# A minibinder for a LytTR-type domain

A tyrosine in a loop, its aromatic ring close to a β-strand, marked the binding site on the target, an HTH LytTR-type domain-containing protein from Paenibacillus. All structures and binding outcomes here were computed, and none was measured.

Target sequence: MLQVSSAAPSRNVYEEFNPKLDAYYFKIGDYGLISFHGRNYTIKKRMSSADKAKLLSDSSFYRLTSNFYVNLDKITHIENQALYFKDKISGDKCIPVSRRTQEQIRRLLIKMNHIAI

Starting binder, 87 residues: DEELEKELIKILKEKYGAEPAIADNGNPALVVINFAGIKSLIVTKVNGGYQVAVAKGDITIYYPEPTKLEALKMAVEVLENAEKKAQ

Here is the predicted structure of the unmutated complex.
């Protein structure tokens, strides 16, 4: 799916980072260090247990594994057992998933699109 | 594109106070310290290309770049944007 907007995204994540707006997915490392993967960057941030719990409870993030979460709001399409995220600078990014996970996420995205109208 | 790289390095050094350094991996780096709210910006060679690391507040942002030229362009862009926001 092609974006129609001609406006370039201009969020400066080093000025204001918001996982829901800026991250395609994140991975939890040791000692509370979380790696957020975005458009053309990776952000590493150490999070307190309270901030981590708040992040992990956010319904925008789907748990692929105990340490790997994807942002449902950033998935542009699902094809051939992979989740795709739009990245105009470095090309589309994808994450392979199982057939079961693909179908679960498809159902969630359909429900979200219906509600988000 | 050696000429554009030289120009970007000149801009980094003369306008933004960049200085040469040795990174933790032993590779040469170009470092900007304390500019427009950025604690540090570091351009260095890494496996598979170059990296621009930007530390601000409680986060560090890593921009992987395939070439030195693209890393230098990213470094200048980050510093230009920080400068404009501080004004």
């Amino acid at each position: 799916m092609l974006q129609v907007s001609s406006a370039a995204p201009s969020r400066n994540v080093y000025e204001e980072f918001n996982p829901k707006l800026d991250a395609y997915y994140f991975k939890i490392g040791d000692y509370g260090l979380i790696s957020f993967h975005g458009r053309n960057y990776t952000i590493k941030k150490r999070m307190s247990s309270a901030d981590k719990a708040k992040l992990l409870s956010d319904s925008s993030f789907y748990r692929l594994t105990s340490n790997f979460y994807v942002n449902l709001d950033k998935i542009t399409h699902i094809e051939n057992q992979a989740l795709y995220f739009k990245d105009k600078i470095s090309g589309d990014k994808c994450i392979p998933v199982s057939r079961r996970t693909q179908e679960q996420i498809r159902r969630l995205l359909i429900k979200m699109n219906h509600i988000a109208i | 594109d050696e000429e554009l790289e030289k120009e970007l390095i000149k801009i980094l050094k003369e306008k933004y106070g960049a200085e040469p350094a040795i990174a933790d991996n032993g590779n040469p780096a170009l470092v900007v310290i304390n500019f427009a709210g950025i604690k540090s910006l570091i351009v260095t060679k890494v496996n598979g290309g170059y990296q621009v690391a930007v530390a601000k507040g409680d986060i560090t942002i890593y921009y992987p770049e395939p070439t030195k030229l693209e890393a230098l362009k990213m470094a200048v862009e980050v510093l230009e944007n920080a400068e404009k926001k501080a004004q």

The binder's fifth strand paired with the target's strand through backbone hydrogen bonds from binder Thr60 and Tyr62 to target Lys44 and Thr42. Binder Lys56, Ile61 and Val78 lay against the target's loop tyrosine, Tyr14. Each step mutated the binder and was compared with the running best.

## Lysine 56 to asparagine

Under this mutation, the predicted interface became weaker. In its binder loop, Lys56 had rested against target Tyr14 and formed a salt bridge with Glu15. Asparagine offered neither that reach nor that charge, a plausible cause, though no reliable complex emerged for inspection. Lysine stayed.

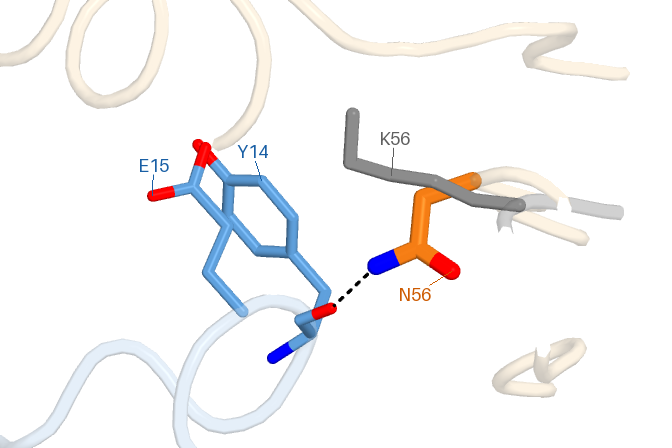
Lysine 56 to asparagine, with the old side chain gray, the new one orange, and target Tyr14 and Glu15 blue. In every panel, a dashed line is a polar contact in that particular model; the text goes by what most predictions agree on, which may be fewer bonds.

## Tyrosine 62 to glutamine and tyrosine 63 to leucine

This pair was a downgrade to predicted binding and was dropped. On the binder's fifth strand, Tyr62 had lain against target Lys44, and Tyr63 against target Asn40 and Tyr41. The mutant could not be placed with confidence. Lost aromatic surface may have mattered, but neither mutation could be blamed alone.

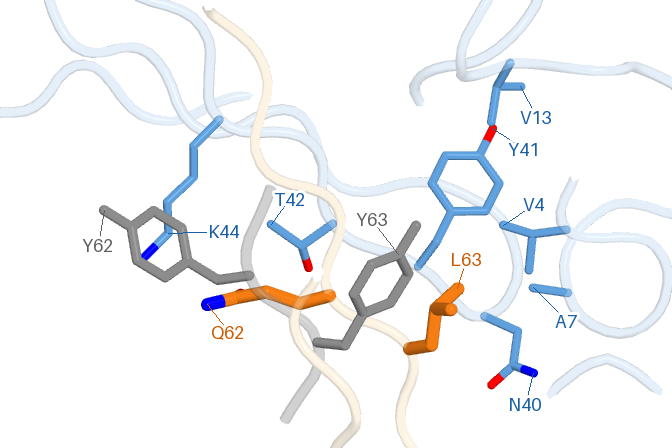
Tyrosine 62 to glutamine and tyrosine 63 to leucine, near target Asn40, Tyr41, Thr42 and Lys44.

## Isoleucine 61 to serine and tyrosine 62 to tryptophan

With these mutations, the complex was expected to form less readily, and neither was kept. Binder Ile61 had nestled among target Val13, Tyr14, Tyr41 and Ile43, a hydrophobic patch ill suited to small, polar serine. Tryptophan also added bulk near target Lys44. The binding geometry was uncertain, and either mutation could have been responsible.

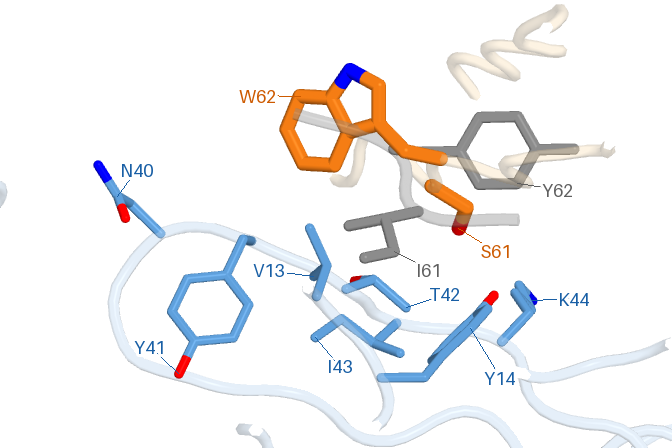
Isoleucine 61 to serine and tyrosine 62 to tryptophan, near target Val13, Tyr14, Tyr41, Ile43 and Lys44.

## Tyrosine 62 to tryptophan and methionine 74 to serine

The modelled interface weakened under this pair, which gave no dependable complex and was discarded. Met74, on the binder's second helix, had only grazed target Asn40. Every replacement of binder Tyr62 had now fared poorly, suggesting that tyrosine suited the surface by target Lys44, although each had come with a second mutation.

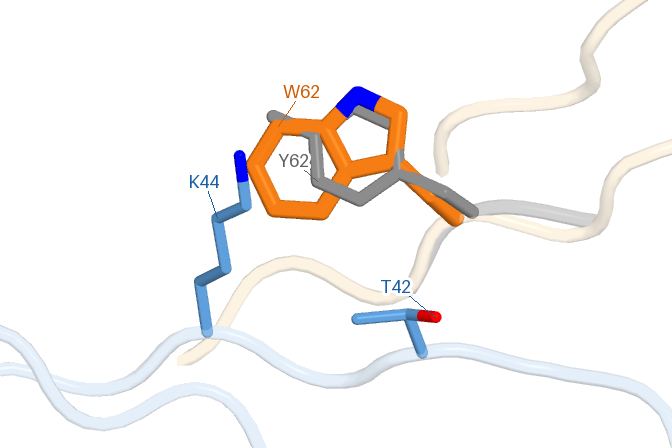
Tyrosine 62 to tryptophan, beside target Thr42 and Lys44.

## Isoleucine 59 to methionine

This mutation was an upgrade to predicted binding and entered the running best. The binder loop residue still met target Ile43 and Lys45 but now also reached Phe17, probably because methionine is longer and more flexible. Binder Asp58 settled against target Lys45, while binder Lys56 and Ile61 drew away from target Tyr14 and Val13, respectively.

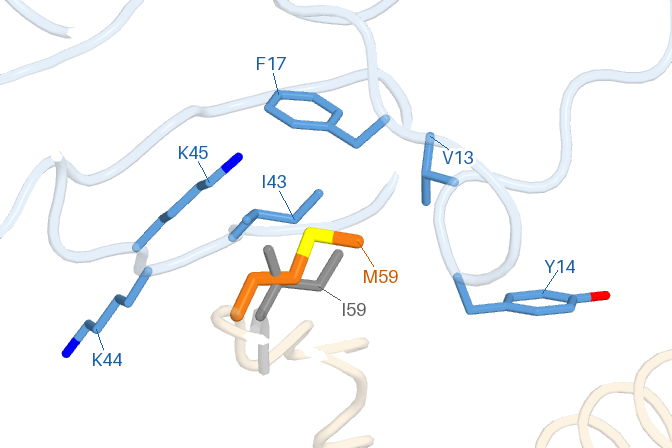
Isoleucine 59 to methionine, near target Phe17, Ile43 and Lys45.

## Alanine 55 to aspartate

With aspartate here, the complex was predicted to form more readily, and the mutation was kept. Neither residue, on the binder's fourth strand, made lasting contact with the target, so the effect was presumably indirect. Binder Ile38, Val54 and Lys56 closed around target Tyr14, while the salt bridges from binder Lys56 and Asp58 to target Glu15 and Lys45 disappeared, as did Asp58's packing.

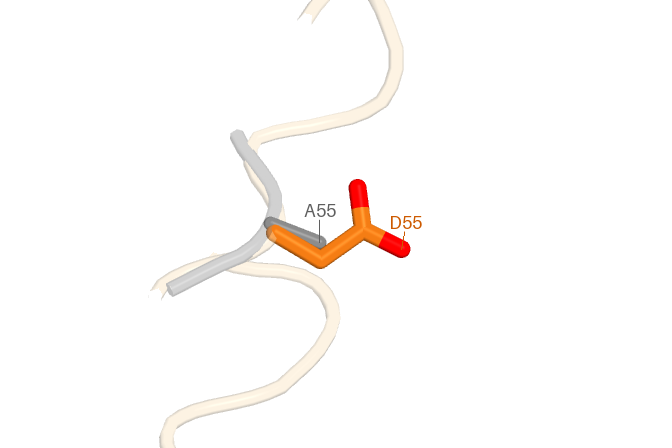
Alanine 55 to aspartate, with no target residue near enough to draw.

## Aspartate 58 to asparagine

Under this mutation, the computed interface became weaker. Both residues merely brushed target Lys45 and Arg46 from their loop, and binder Lys85 lost a hydrogen bond to the backbone of target Glu15. Aspartate, which stayed, may have attracted those basic neighbours from a distance.

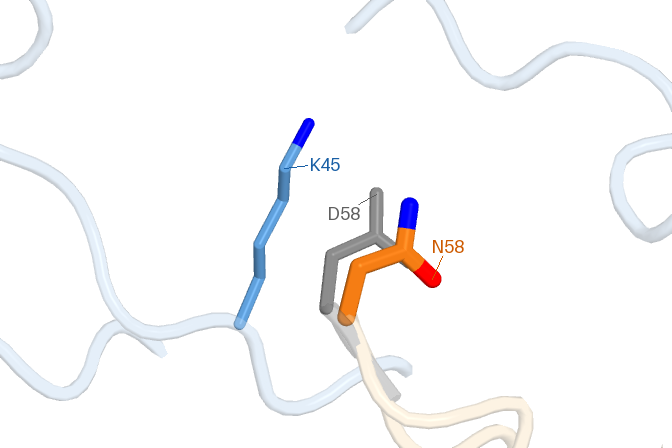
Aspartate 58 to asparagine, beside target Lys45.

## Methionine 59 to glutamate

This was a large downgrade to predicted binding, and methionine remained. No trustworthy bound structure resulted. Binder Met59 had covered target Phe17 and Ile43, where a carboxylate would probably be poorly repaid for shedding its water.

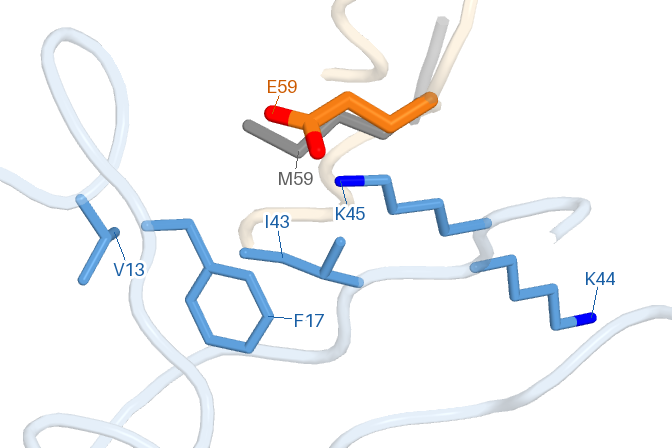
Methionine 59 to glutamate, near target Phe17, Ile43 and Lys45.

## Aspartate 58 to lysine

After this charge reversal, the complex was expected to form less readily, so aspartate was retained. Contact with target Lys45 and Arg46 remained marginal and did not explain the result, although repulsion between like charges was plausible.

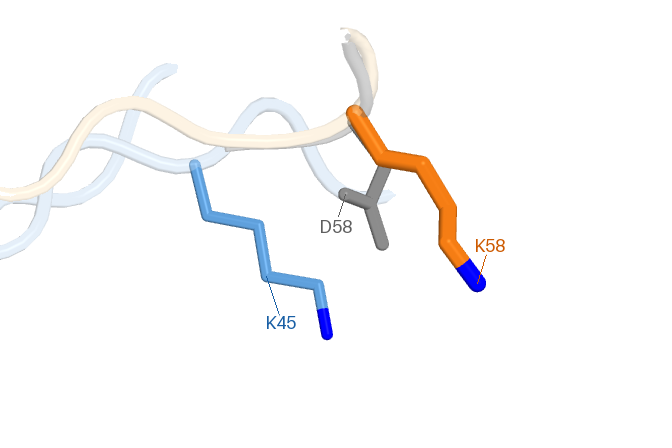
Aspartate 58 to lysine, beside target Lys45.

## Isoleucine 38 to leucine

The predicted interface became neither stronger nor weaker, and leucine was not adopted. This binder loop position lost contact with target Tyr14, as did binder Val54 and Ala82, while binder Asn81 gained a hydrogen bond to it. The polar gain may have offset the lost packing.

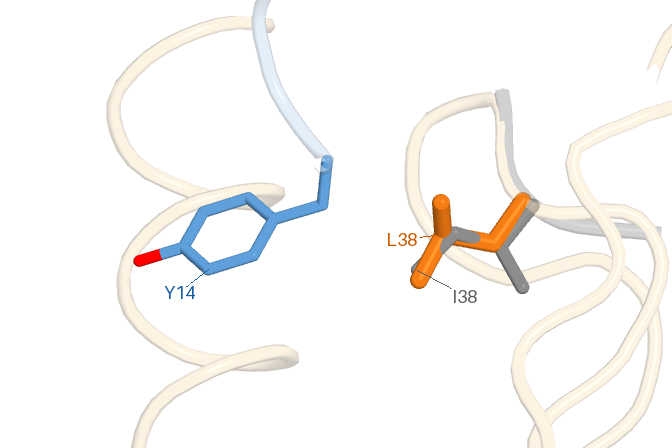
Isoleucine 38 to leucine, near target Tyr14.

## Proline 64 to aspartate

This mutation counted as an upgrade to modelled binding and was carried forward. Pro64, on the binder's fifth strand, had only skimmed target Asn40 and Tyr41. Aspartate formed a backbone hydrogen bond with Asn40 and both touched and hydrogen-bonded to target Ser90. Proline lacks an amide hydrogen and constrains the backbone, so its removal probably let the strand pairing extend. Binder Tyr63 meanwhile slipped off target Tyr41, and binder Lys85 lost its bond to target Glu15.

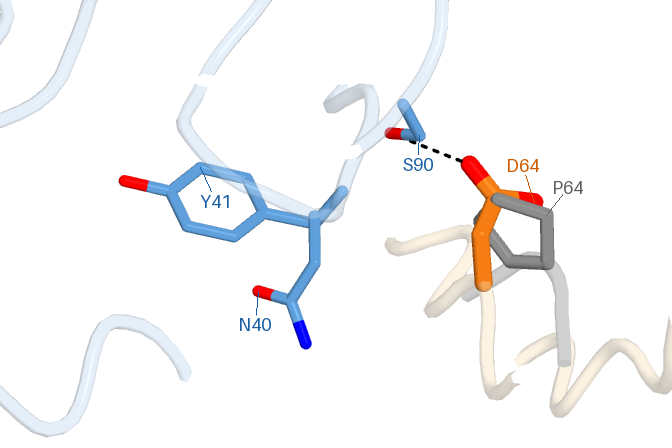
Proline 64 to aspartate, near target Asn40, Tyr41 and Ser90.

## Aspartate 58 to proline

With proline in this loop, the complex was predicted to form less readily, and aspartate stayed. The position still hardly met target Lys45 and Arg46, while binder Ile61 lost a contact with target Val13 that had reappeared. All three replacements had removed the negative charge, a possible common cause.

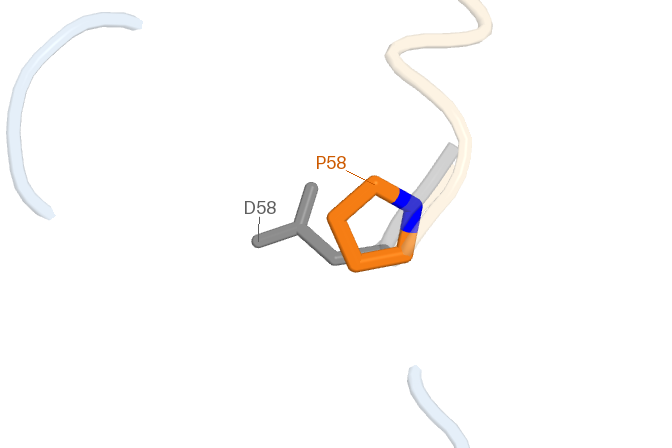
Aspartate 58 to proline, with no target residue near enough to draw.

## Threonine 60 to isoleucine and asparagine 81 to glutamine

Under this pair, the predicted interface became stronger, and both joined the running best. Binder Ile60, β-branched like threonine and well suited to a strand, preserved the backbone bond to target Lys44. On the binder's second helix, Asn81 had scarcely reached target Asn12 and Glu15, whereas the longer glutamine hydrogen-bonded to Asn12 and leaned on Tyr14. Neither mutation's share was isolated.

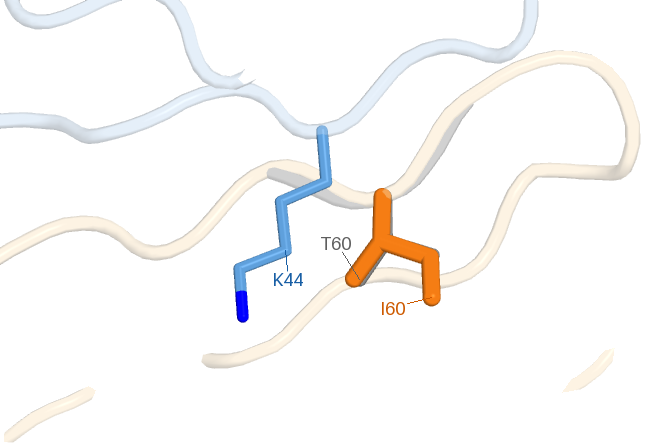
Threonine 60 to isoleucine, beside target Lys44.

## Methionine 74 to glutamine and valine 78 to leucine

Together these helix mutations were an upgrade to computed binding, and both were kept. Binder position 74 had no persistent target contact before or after. Leucine, like valine, met target Tyr14, while binder Ala82 and Ile61 lost touch with target Tyr14 and Val13, respectively. The larger leucine may have fitted the ring better, but the contacts did not settle the cause.

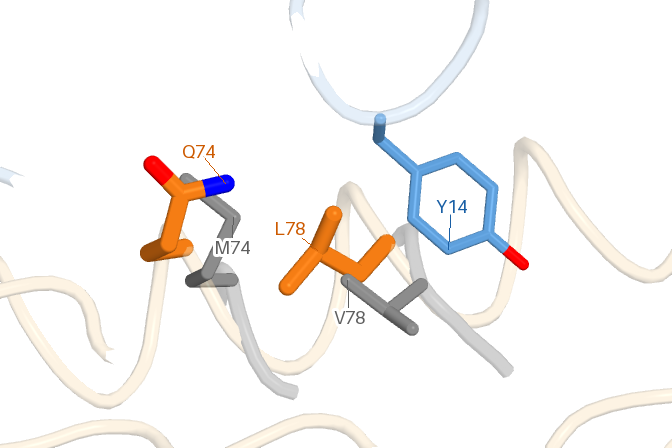
Methionine 74 to glutamine and valine 78 to leucine, with target Tyr14.

## Glutamate 65 to aspartate and glutamate 70 to lysine

With these mutations, the complex was expected to form less readily, and both were dropped. Binder Glu65, on the fifth strand, had hydrogen-bonded to target Asn40, which the shorter aspartate only grazed. Binder Gln81 also left target Tyr14. Helix position 70 made no stable contact, though its reversed charge could have contributed.

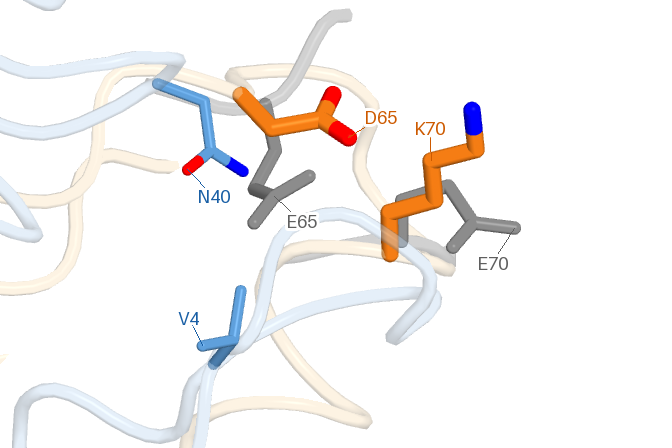
Glutamate 65 to aspartate and glutamate 70 to lysine, with target Val4 and Asn40.

## Methionine 59 to glutamate in a later background

The modelled interface became weaker under this mutation, and methionine stayed. This time binder Glu59 could be placed: it lay against target Ile43 and Lys45 and formed a salt bridge with the latter, but missed Phe17. The ion pair apparently could not replace the hydrophobic contact.

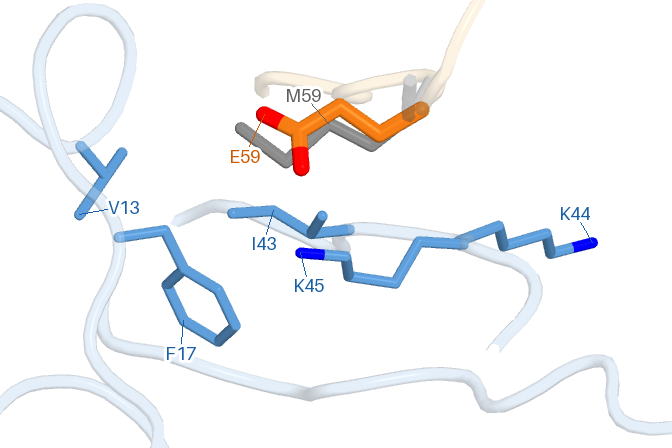
Methionine 59 to glutamate, with target Phe17, Ile43 and Lys45.

## Tyrosine 63 to glycine and glutamine 81 to leucine

This pair was a severe downgrade to predicted binding and was discarded. Glycine removed the binder ring that had again rested on target Tyr41, and may have loosened the strand. Leucine touched target Glu15 but gave up glutamine's contacts with Asn12 and Tyr14. Binder Ile38 and Lys56 also left Tyr14, although binder Ile61 regained target Val13. The two effects could not be separated.

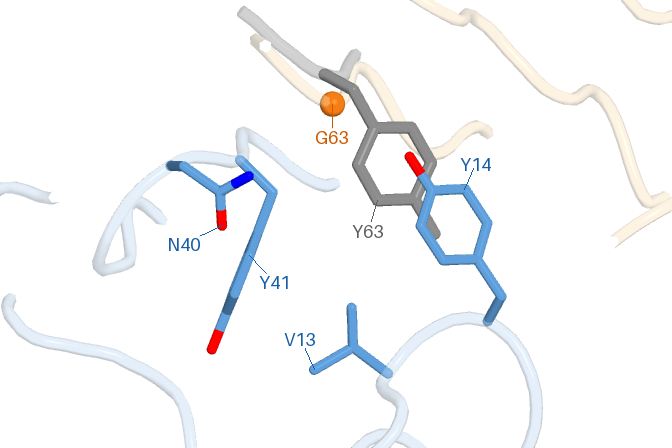
Tyrosine 63 to glycine, near target Val13, Tyr14, Asn40 and Tyr41.

## The best design

The best design overall carried alanine 55 to aspartate, isoleucine 59 to methionine, threonine 60 to isoleucine, proline 64 to aspartate, methionine 74 to glutamine, valine 78 to leucine and asparagine 81 to glutamine. Its interface was modelled with confidence, and its predicted binding was far better than at the start.

Final sequence: DEELEKELIKILKEKYGAEPAIADNGNPALVVINFAGIKSLIVTKVNGGYQVAVDKGDMIIYYDEPTKLEALKQAVELLEQAEKKAQ

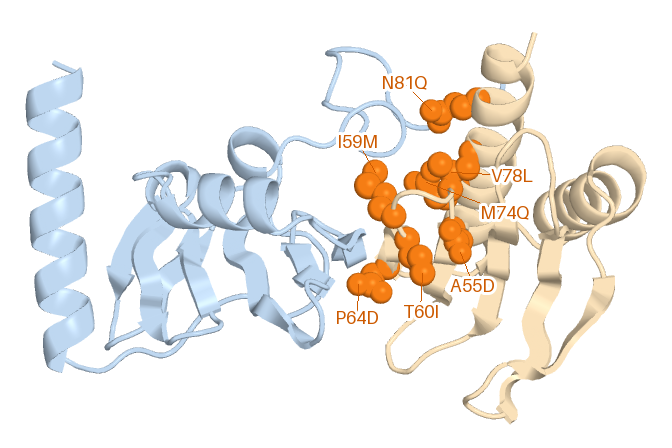
The final complex, with the target pale blue, the binder pale orange and the mutated side chains as orange spheres.

## What the target wanted

The predictions favored a binder strand whose backbone at positions 60, 62 and 64 paired with target Lys44, Thr42 and Asn40. Along and beside it, they favored methionine at 59 to reach target Phe17, hydrophobic isoleucine at 61, tyrosines at 62 and 63, aspartate at 64 and glutamate at 65. Around target Tyr14, they favored aliphatic surface from binder Ile38, Val54, Lys56, Ile61 and Leu78, with Gln81 also bonding to target Asn12. Aspartates at binder positions 55 and 58 were preferred despite little direct contact.

The predictions disfavored asparagine at binder position 56, loss of the acid at 58, glutamate at 59 and proline at 64. On the weaker evidence of paired mutations, they also discouraged shrinking the side chains at 61, 63 and 65 or replacing Tyr62.